Antibody Fv design against a Sphingomonas HTH arsR-type domain

A glutamate in a loop just past a short helix is the landmark of this site on the HTH arsR-type domain-containing protein from Sphingomonas. The structures and outcomes described here were all computed, and none was measured.

Target sequence: MELDRAVVAFAALAQATRLRTLQLLVGHDGREVRASDIAAALEVPSNTMSTHLAILNRAGLVKSVRNGREVLYSADPKAVHDLLGFAGETILPSDKRLKTRQ

Starting Fv: VH: EVQLQQSGTVLARPGASVKMSCKASGYDSDKYNIHWVKQRPGQGLEWIGTISPILDQTSYNQKFKGKAKLTAVTSASTAYMEVSSLTNEDSAVYYCTRGRVPSSPSLAYWGQGTSVTVSS VL: DVLMTQTPLSLPVSLGDQASISCRSSQSLLDDDGNTYLEWYLQKPGQSPKLLIYKVSNRDSGVPDRFSGSGSGTDFTLKISRVEAEDLGVYYCFQSTEPKTFGGGTKLEIK

Predicted complex (target, then binder):
């Protein structure tokens, strides 16, 4: 992962709701989730949730798929692993680097 | 009308567990989060945690992780809280509460409270 | 955790007086969506808490207009323009981001 991509990804996660959204989607193991269900679970107004999901999507951390009128979201497991790999390789001491999964 | 009916008063011994209920009526209970709030005698309010049936999510105040366990049975429109390893510090009134709409963080509807007394 | 500090702890009043209750948070409650998630609750003796004000200044349904909320950032106020007997009890401020935290309470009581 290049530095510019990592900066965008970390900036996208530097907000509590966006971090909780990613945690929730990762916990659904790649299953697609309606934006309205995320908003209800996290108690976030619908327009606020849409903005957060757009920021996460633009950062490449979540994927979106249209299903009729609704947009479904899932975590992008490759993007998450790439970010953790970048952090492990460049921020952690060399003897404690985080192992990334493919 | 929206109602949250909580289970009755509990007298318990130290080290025991108590499981209390919050039965919802007047709305589709699987659409809404249920929050739990503790109030010790003569003291203020503490948020314990939240259960979201929609995505099978729970979140806890770190103080209550391992102490409280939140579950729900959607077919019975009932949320539960189990408080384990009871001590005198767990003697309190416990409220369940719900937001006005699914995505609202406000605590708009309150149950009547369940009183728990822990004594040796 | 966001610490919520209320003053005063006890507020004795005469009926018909104006009352003012302060709440301060240990960090700004302004969300980057432009909303401030600060609420006020009243708990009357022997009763469950009741929502009065949400998002700083919005009265919940059925709350009389003698209640008003104001403030921004870390500093918030609840005012009651003319105290009535039904207003007596303990007032709590509350911030609803996780972990959700209450202020310590302010008891409004008759002199």
């Amino acid at each position: 992962m290049e530095l510019d991509r990592a900066v965008v990804a970390f900036a996208a996660l530097a907000q509590a709701t966006r971090l909780r959204t990613l945690q929730l989607l990762v916990g659904h193991d790649g299953r697609e989730v309606r934006a309205s269900d995320i908003a209800a679970a996290l108690e976030v107004p619908s327009n606020t949730m849409s903005t957060h999901l757009a920021i996460l999507n633009r950062a490449g951390l979540v994927k979106s798929v249209r299903n009729g009128r609704e947009v479904l979201y899932s975590a992008d497991p490759k993007a998450v692993h790439d970010l953790l790999g970048f952090a492990g390789e460049t921020i952690l001491p060399s003897d404690k680097r985080l192992k990334t999964r493919q | 009308e929206v109602q949250l009916q909580q289970s009755g008063t509990v007298l318990a011994r130290p080290g025991a567990s108590v499981k209390m209920s919050c039965k919802a009526s007047g709305y589709d209970s699987d659409k809404y989060n249920i929050h739990w709030v503790k109030q010790r005698p003569g003291q203020g309010l503490e948020w314990i945690g939240t259960i979201s049936p929609i995505l099978d999510q729970t979140s806890y105040n770190q103080k209550f992780k391992g102490k409280a366990k939140l579950t729900a049975v959607t077919s019975a429109s009932t949320a539960y809280m189990e408080v384990s390893s009871l001590t005198n510090e767990d003697s309190a009134v416990y409220y369940c509460t719900r937001g006005r709409v699914p995505s609202s963080p406000s605590l708009a509807y309150w149950g009547q409270g369940t009183s728990v007394t822990v004594s040796s | 955790d966001v610490l919520m500090t209320q003053t005063p702890l006890s507020l004795p009043v005469s009926l018909g007086d104006q009352a003012s209750i302060s709440c301060r948070s240990s960090q700004s409650l302004l969300d980057d969506d432009g909303n401030t998630y600060l609420e006020w609750y009243l708990q009357k003796p022997g009763q469950s808490p009741k929502l009065l004000i949400y998002k700083v200044s919005n009265r919940d349904s059925g709350v009389p207009d003698r209640f008003s909320g104001s403030g921004s950032g870390t500093d918030f106020t609840l005012k009651i323009s003319r105290v009535e007997a039904e207003d007596l009890g303990v007032y709590y401020c509350f911030q609803s981001t996780e972990p959700k935290t209450f202020g310590g309470g302010t008891k409004l009581e008759i002199k």

HC and LC mark the antibody's heavy and light chains, each numbered sequentially, and residues without a prefix belong to the target. In the starting model that glutamate, E43, was met by HC N33, HC H35, HC P105 and LC K100. Each variant was compared with the parent sequence, the best design up to that point.

1. HC P105L/LC E98V replaced a CDR-H3 proline resting against E43 and a CDR-L3 glutamate that grazed R20. The variant was far less likely to bind, by the model. No reliable complex emerged, perhaps because the loop lost the proline's rigidity or a favorable charge near R20 disappeared.

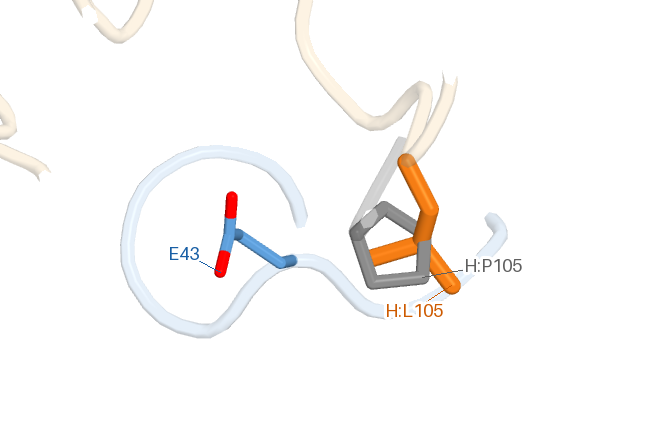
HC P105L beside E43, with the old side chain gray, the new one orange and target residues blue. Each close-up shows one of several predicted models, with close polar atoms joined by dashes; the text follows the consensus of the predictions, so the two can differ.

2. HC S103Y/LC K100R changed a CDR-H3 serine whose backbone hydrogen-bonded to that of V44, and the CDR-L3 lysine salt-bridged to E43. Predicted affinity was much lower, and the Fv could not be placed with confidence. Tyrosine may have been too bulky, or arginine the wrong shape despite keeping the charge.

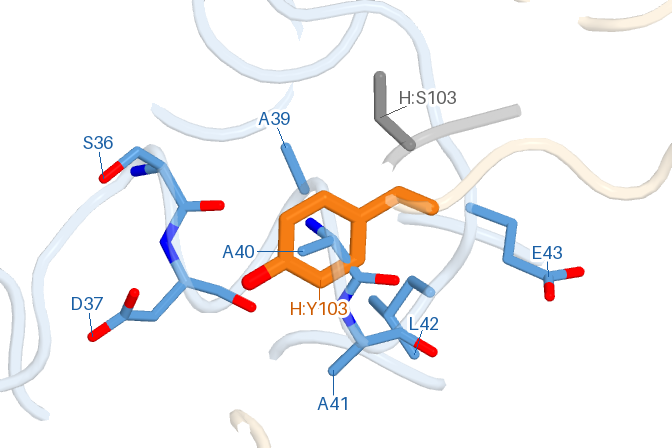
HC S103Y laid onto the earlier pose, near the target stretch from S36 to E43.

3. LC D31Y altered a CDR-L1 aspartate that only brushed Q15. The mutation was predicted to be harmless. Tyrosine reached far enough to hydrogen-bond with Q15 and T17, but these bonds brought no overall gain.

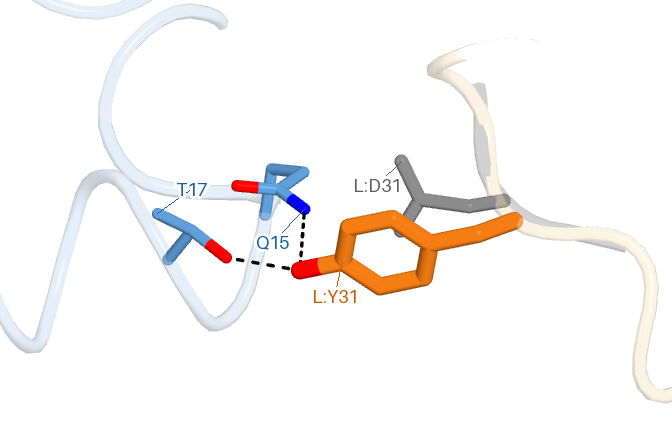
LC D31Y with Q15 and T17.

4. HC L55G/HC S103G removed two side chains: the CDR-H2 leucine lying against L24, H28, V33, D37 and A41, and that of the serine bonded through its backbone to V44. The modelled interface deteriorated sharply, leaving no dependable pose. The glycines probably emptied a largely nonpolar patch and loosened both loops.

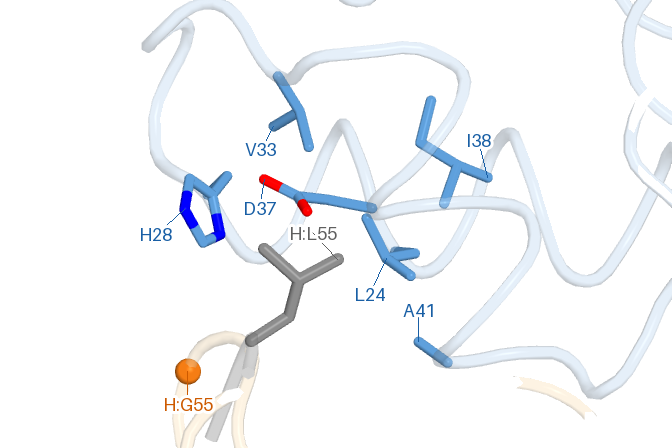
HC L55G among L24, H28, V33, D37, I38 and A41.

5. HC S104K/LC D33Q exchanged a CDR-H3 serine at the fringe of E43 and a CDR-L1 aspartate leaning on T48. Predicted affinity was about the same. Glutamine kept the T48 contact, while lysine scarcely reached E43 and formed no salt bridge.

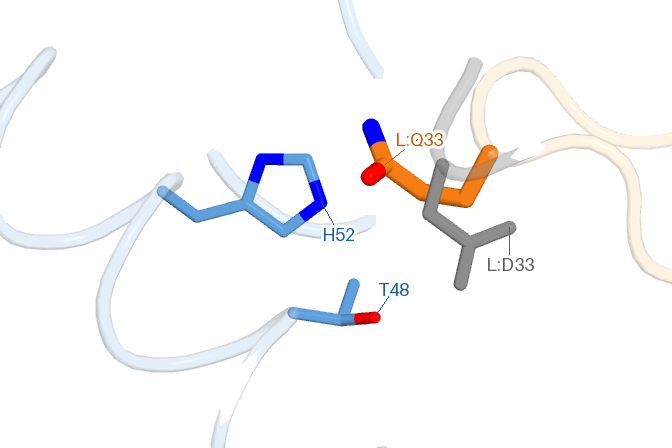
LC D33Q with T48 and H52.

6. LC D33S shortened the same aspartate against T48. By the model, binding was about as likely as before. Serine hydrogen-bonded to T48, and the position appeared not to need a negative charge.

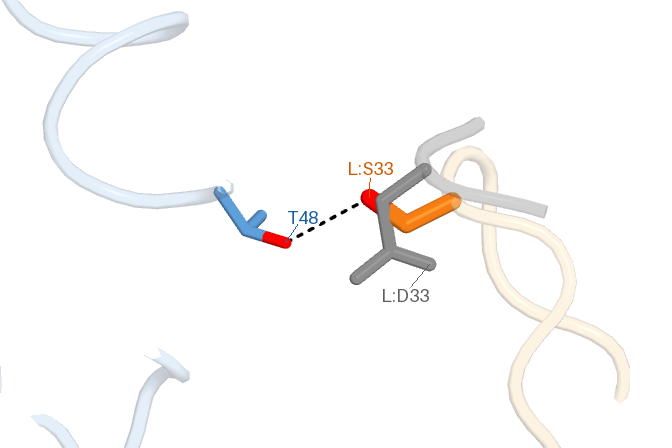
LC D33S next to T48.

7. HC S104A/LC D32L replaced the serine near E43 and a CDR-L1 aspartate in faint contact with Q15 and H52. The pair was predicted to be neutral. Alanine stayed marginal, while leucine took over packing on T48 from LC D33, and LC D31 hydrogen-bonded there. HC I54 and HC L55 gained contacts with A40 and I38 respectively, but HC N33 lost its bond to the A41 backbone, so the shifts may have cancelled out.

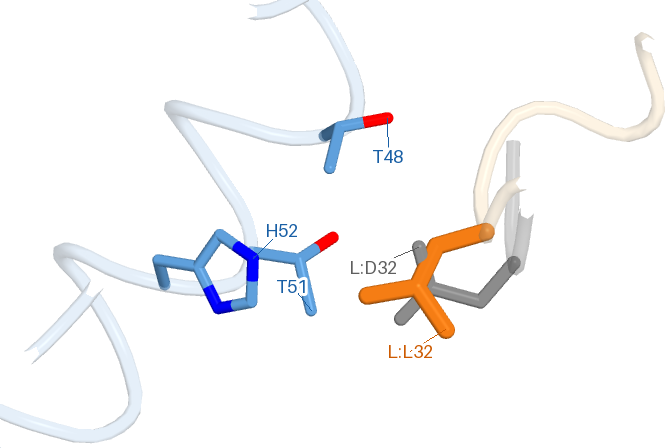
LC D32L near T48, T51 and H52, with the old binder laid onto the new pose.

8. HC L55H/LC K100R changed the leucine on the L24 patch and the lysine paired with E43. Predicted affinity fell steeply, and no credible complex was found. Polar histidine may have suited the patch poorly, though the arginine, shared with variant 2, could equally have been responsible.

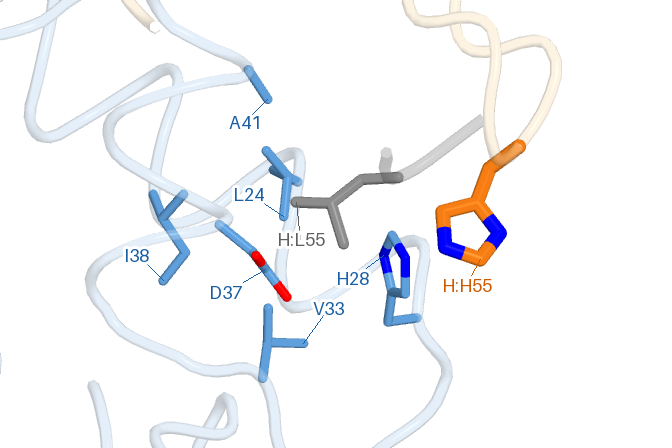
HC L55H laid onto the earlier pose, facing L24, H28, V33 and A41.

9. HC N33D/HC S104R altered the CDR-H1 asparagine that hydrogen-bonded to E43 and the backbone of A40 and A41, plus the serine skirting E43. The model rated binding far less likely and settled on no pose. Aspartate lacks asparagine's hydrogen-bond donor and would repel E43, making it the likelier cause, since lysine had been tolerated at HC 104.

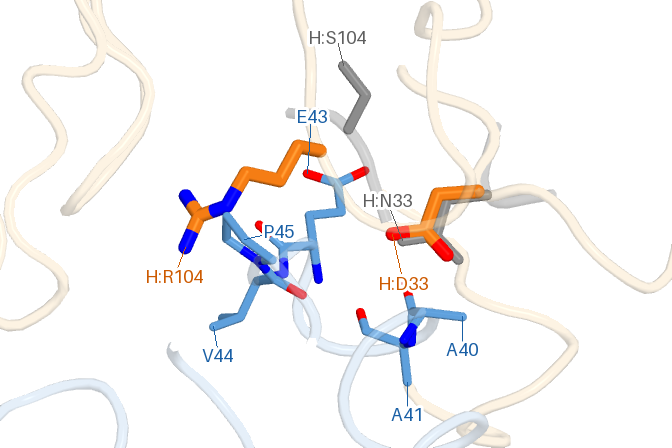
HC N33D/HC S104R laid onto the earlier pose, with A40, A41, E43, V44 and P45.

10. HC L55P/LC D32M replaced the leucine spanning L24 to A41 and the aspartate just within reach of Q15 and H52. The pair was predicted to be very harmful, and its placement was uncertain. Because LC 32 had accepted leucine, suspicion fell on proline, which covers less surface and constrains the backbone.

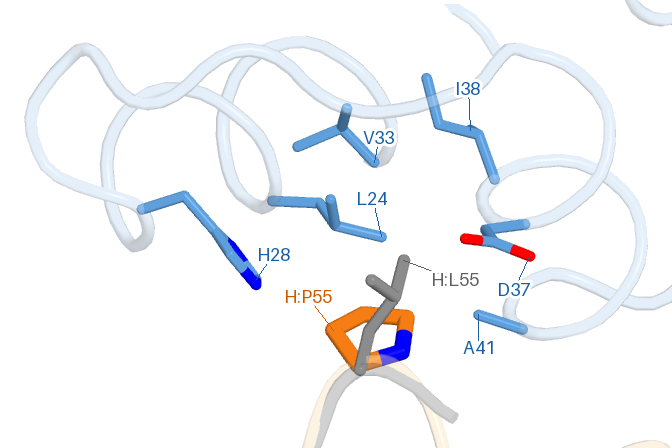
HC L55P laid onto the earlier pose, near L24, H28, V33 and D37.

11. HC S104L enlarged the serine that barely met E43. Predicted affinity hardly moved. The leucine and LC Y37 both settled against P45, a gain possibly offset by HC N33 losing its bond to the A41 backbone.

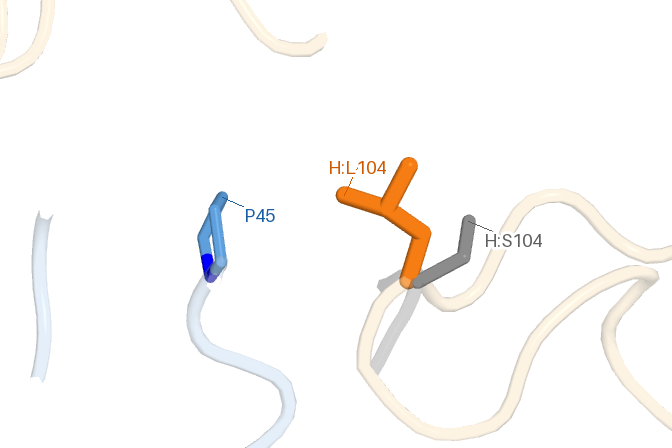
HC S104L with P45.

12. HC N33F/LC D32Y put aromatic rings in place of the asparagine bonded to A40, A41 and E43 and the aspartate grazing Q15 and H52. Binding became much less likely in the model, which gave no trustworthy pose. Phenylalanine cannot make the asparagine's side-chain hydrogen bonds, and either ring may have crowded the interface.

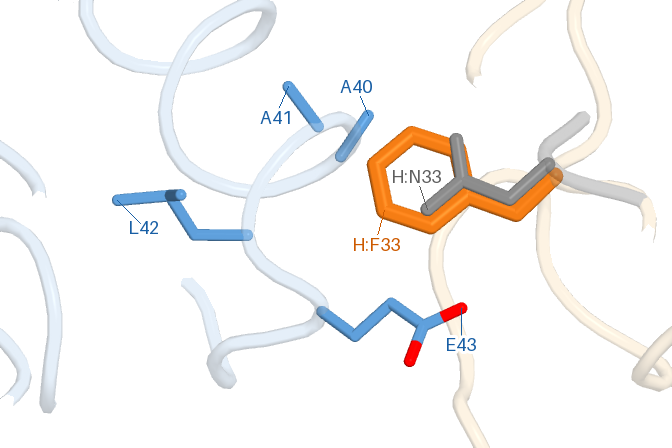
HC N33F laid onto the earlier pose, beside A40, A41, L42 and E43.

13. HC S103T/HC S104A changed the adjacent serines, one backbone-bonded to V44 and the other at the edge of E43. The modelled interface improved, and this variant became the parent sequence. Threonine kept the V44 bond and added packing on A39 and A40, while HC L55 picked up I38. Alanine still made little contact, so threonine's extra methyl was the probable, though not isolated, source of the gain.

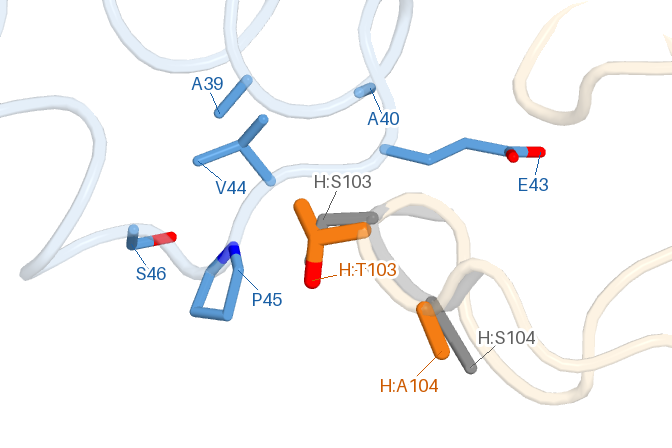
HC S103T/HC S104A with A39, A40, E43, V44, P45 and S46.

14. HC P102G/LC D32N replaced a CDR-H3 proline resting on A40 and an aspartate that, in the new parent, lay against Q15 and salt-bridged to R18. Predicted affinity was far lower, with no convincing complex. A floppier loop, the lost charge or both could explain this.

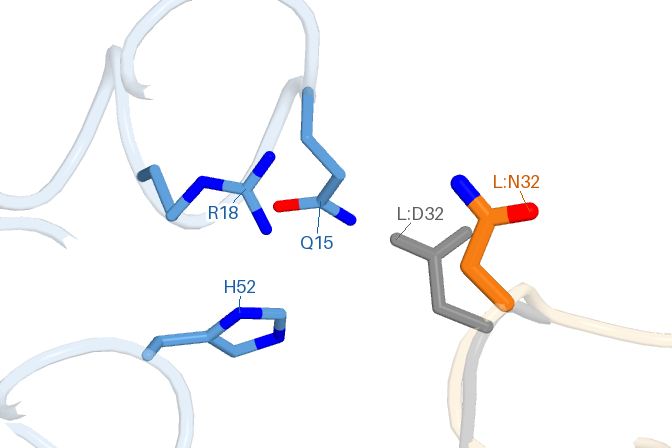
LC D32N with Q15, R18 and H52.

15. HC Q57Y swapped a CDR-H2 glutamine in contact with L24. The mutation was predicted to be helpful and was carried into the parent sequence. Tyrosine touched both L24 and L42, its ring presumably suiting these two leucines better than a polar amide had.

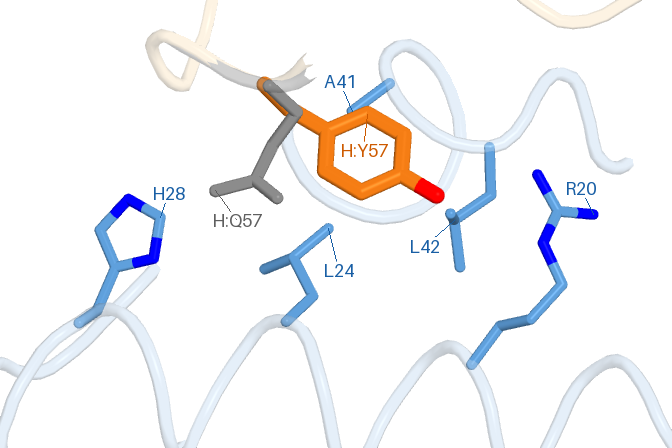
HC Q57Y with R20, L24, H28, A41 and L42.

16. HC H35D/HC P102F changed the histidine hydrogen-bonded to E43 and the proline, which now only skimmed A40 and E43. The modelled interface deteriorated badly. Phenylalanine packed on A40 and HC P105 on E43, while LC D32 lost its packing on Q15. The new aspartate sat close to E43, and repulsion in place of a hydrogen bond was the most plausible cause.

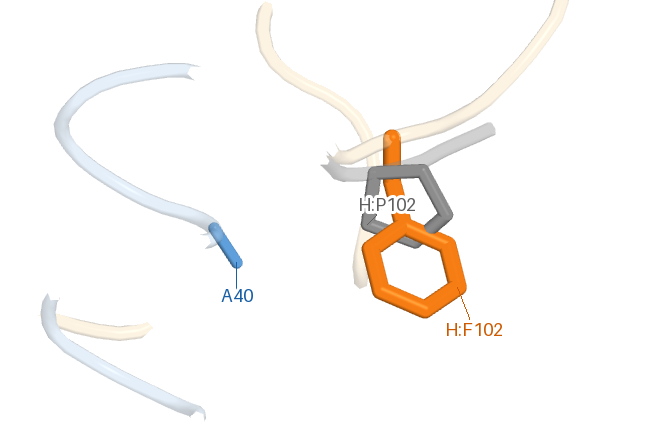
HC P102F beside A40.

17. LC D31Y/LC P99L combined the aspartate brushing Q15 with a CDR-L3 proline that had no lasting target contact. Predicted affinity was higher, and the variant became the parent sequence. Tyrosine hydrogen-bonded to T17 and H52, and leucine lay against R20. Packing appeared between HC T103 and V44, HC P105 and E43, and LC D32 and H52. HC L55 lost A41, LC D33 its bond to T48, and LC E98 its packing on R20. Since LC D31Y alone had been neutral in an earlier parent, the leucine or the combination may have mattered.

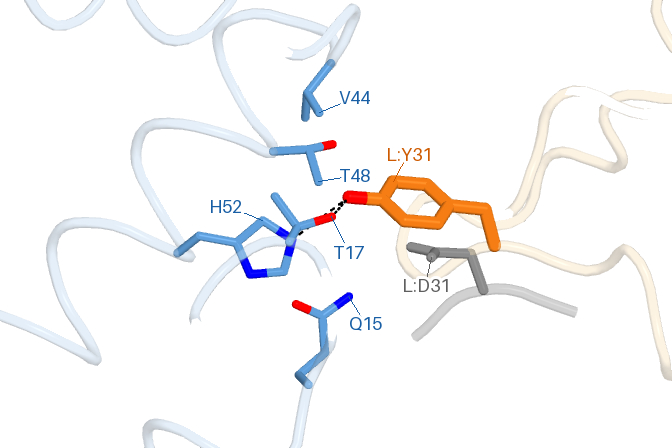
LC D31Y with Q15, T17, V44, T48 and H52.

18. HC I54V trimmed a CDR-H2 isoleucine packed against D37. The mutation was predicted to be harmless but was not kept. Valine preserved the contact, suggesting the extra carbon contributed little.

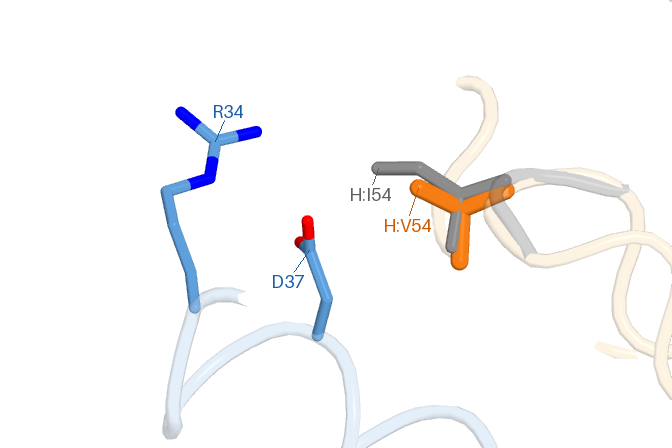
HC I54V with R34 and D37.

The best design was variant 17, carrying HC Q57Y/HC S103T/HC S104A/LC D31Y/LC P99L. It had a confidently modelled interface and was far more likely to bind than the starting Fv, by the model.

Final Fv: VH: EVQLQQSGTVLARPGASVKMSCKASGYDSDKYNIHWVKQRPGQGLEWIGTISPILDYTSYNQKFKGKAKLTAVTSASTAYMEVSSLTNEDSAVYYCTRGRVPTAPSLAYWGQGTSVTVSS VL: DVLMTQTPLSLPVSLGDQASISCRSSQSLLYDDGNTYLEWYLQKPGQSPKLLIYKVSNRDSGVPDRFSGSGSGTDFTLKISRVEAEDLGVYYCFQSTELKTFGGGTKLEIK

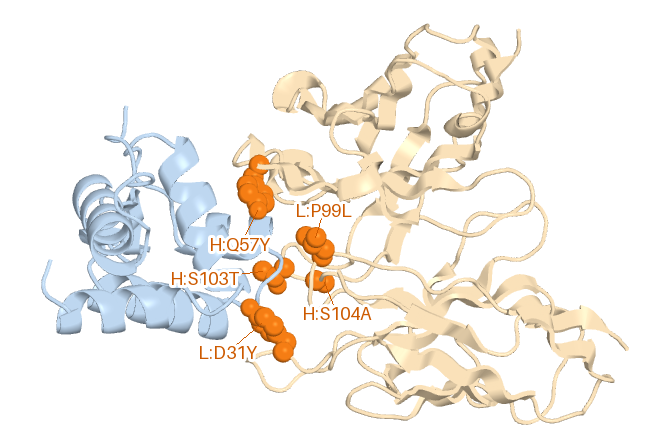
The final complex, with the target pale blue, the binder pale orange and side chains that differ from the start as orange spheres.

The predictions favor surrounding E43 with hydrogen-bond donors and a positive charge, supplied by HC N33, HC H35 and LC K100, with HC P105 packed alongside. On the nonpolar patch around L24, V33 and L42, they favor leucine at HC 55 and tyrosine at HC 57. A small, branched threonine at HC 103 suited A39 and V44. On the light chain, the best model had LC Y31 bonding to T17 and H52, and LC L99 and LC E98 meeting R20 through packing and a salt bridge. HC 104 and LC 33 accepted varied side chains, and HC 54 accepted valine.

The predictions argue against acidic residues beside E43, aromatic rings at HC 33 or HC 103, arginine at LC 100, and replacing HC L55 or the prolines at HC 102 and HC 105. Each of these warnings came from paired mutations, so the blame on any single position remains an inference.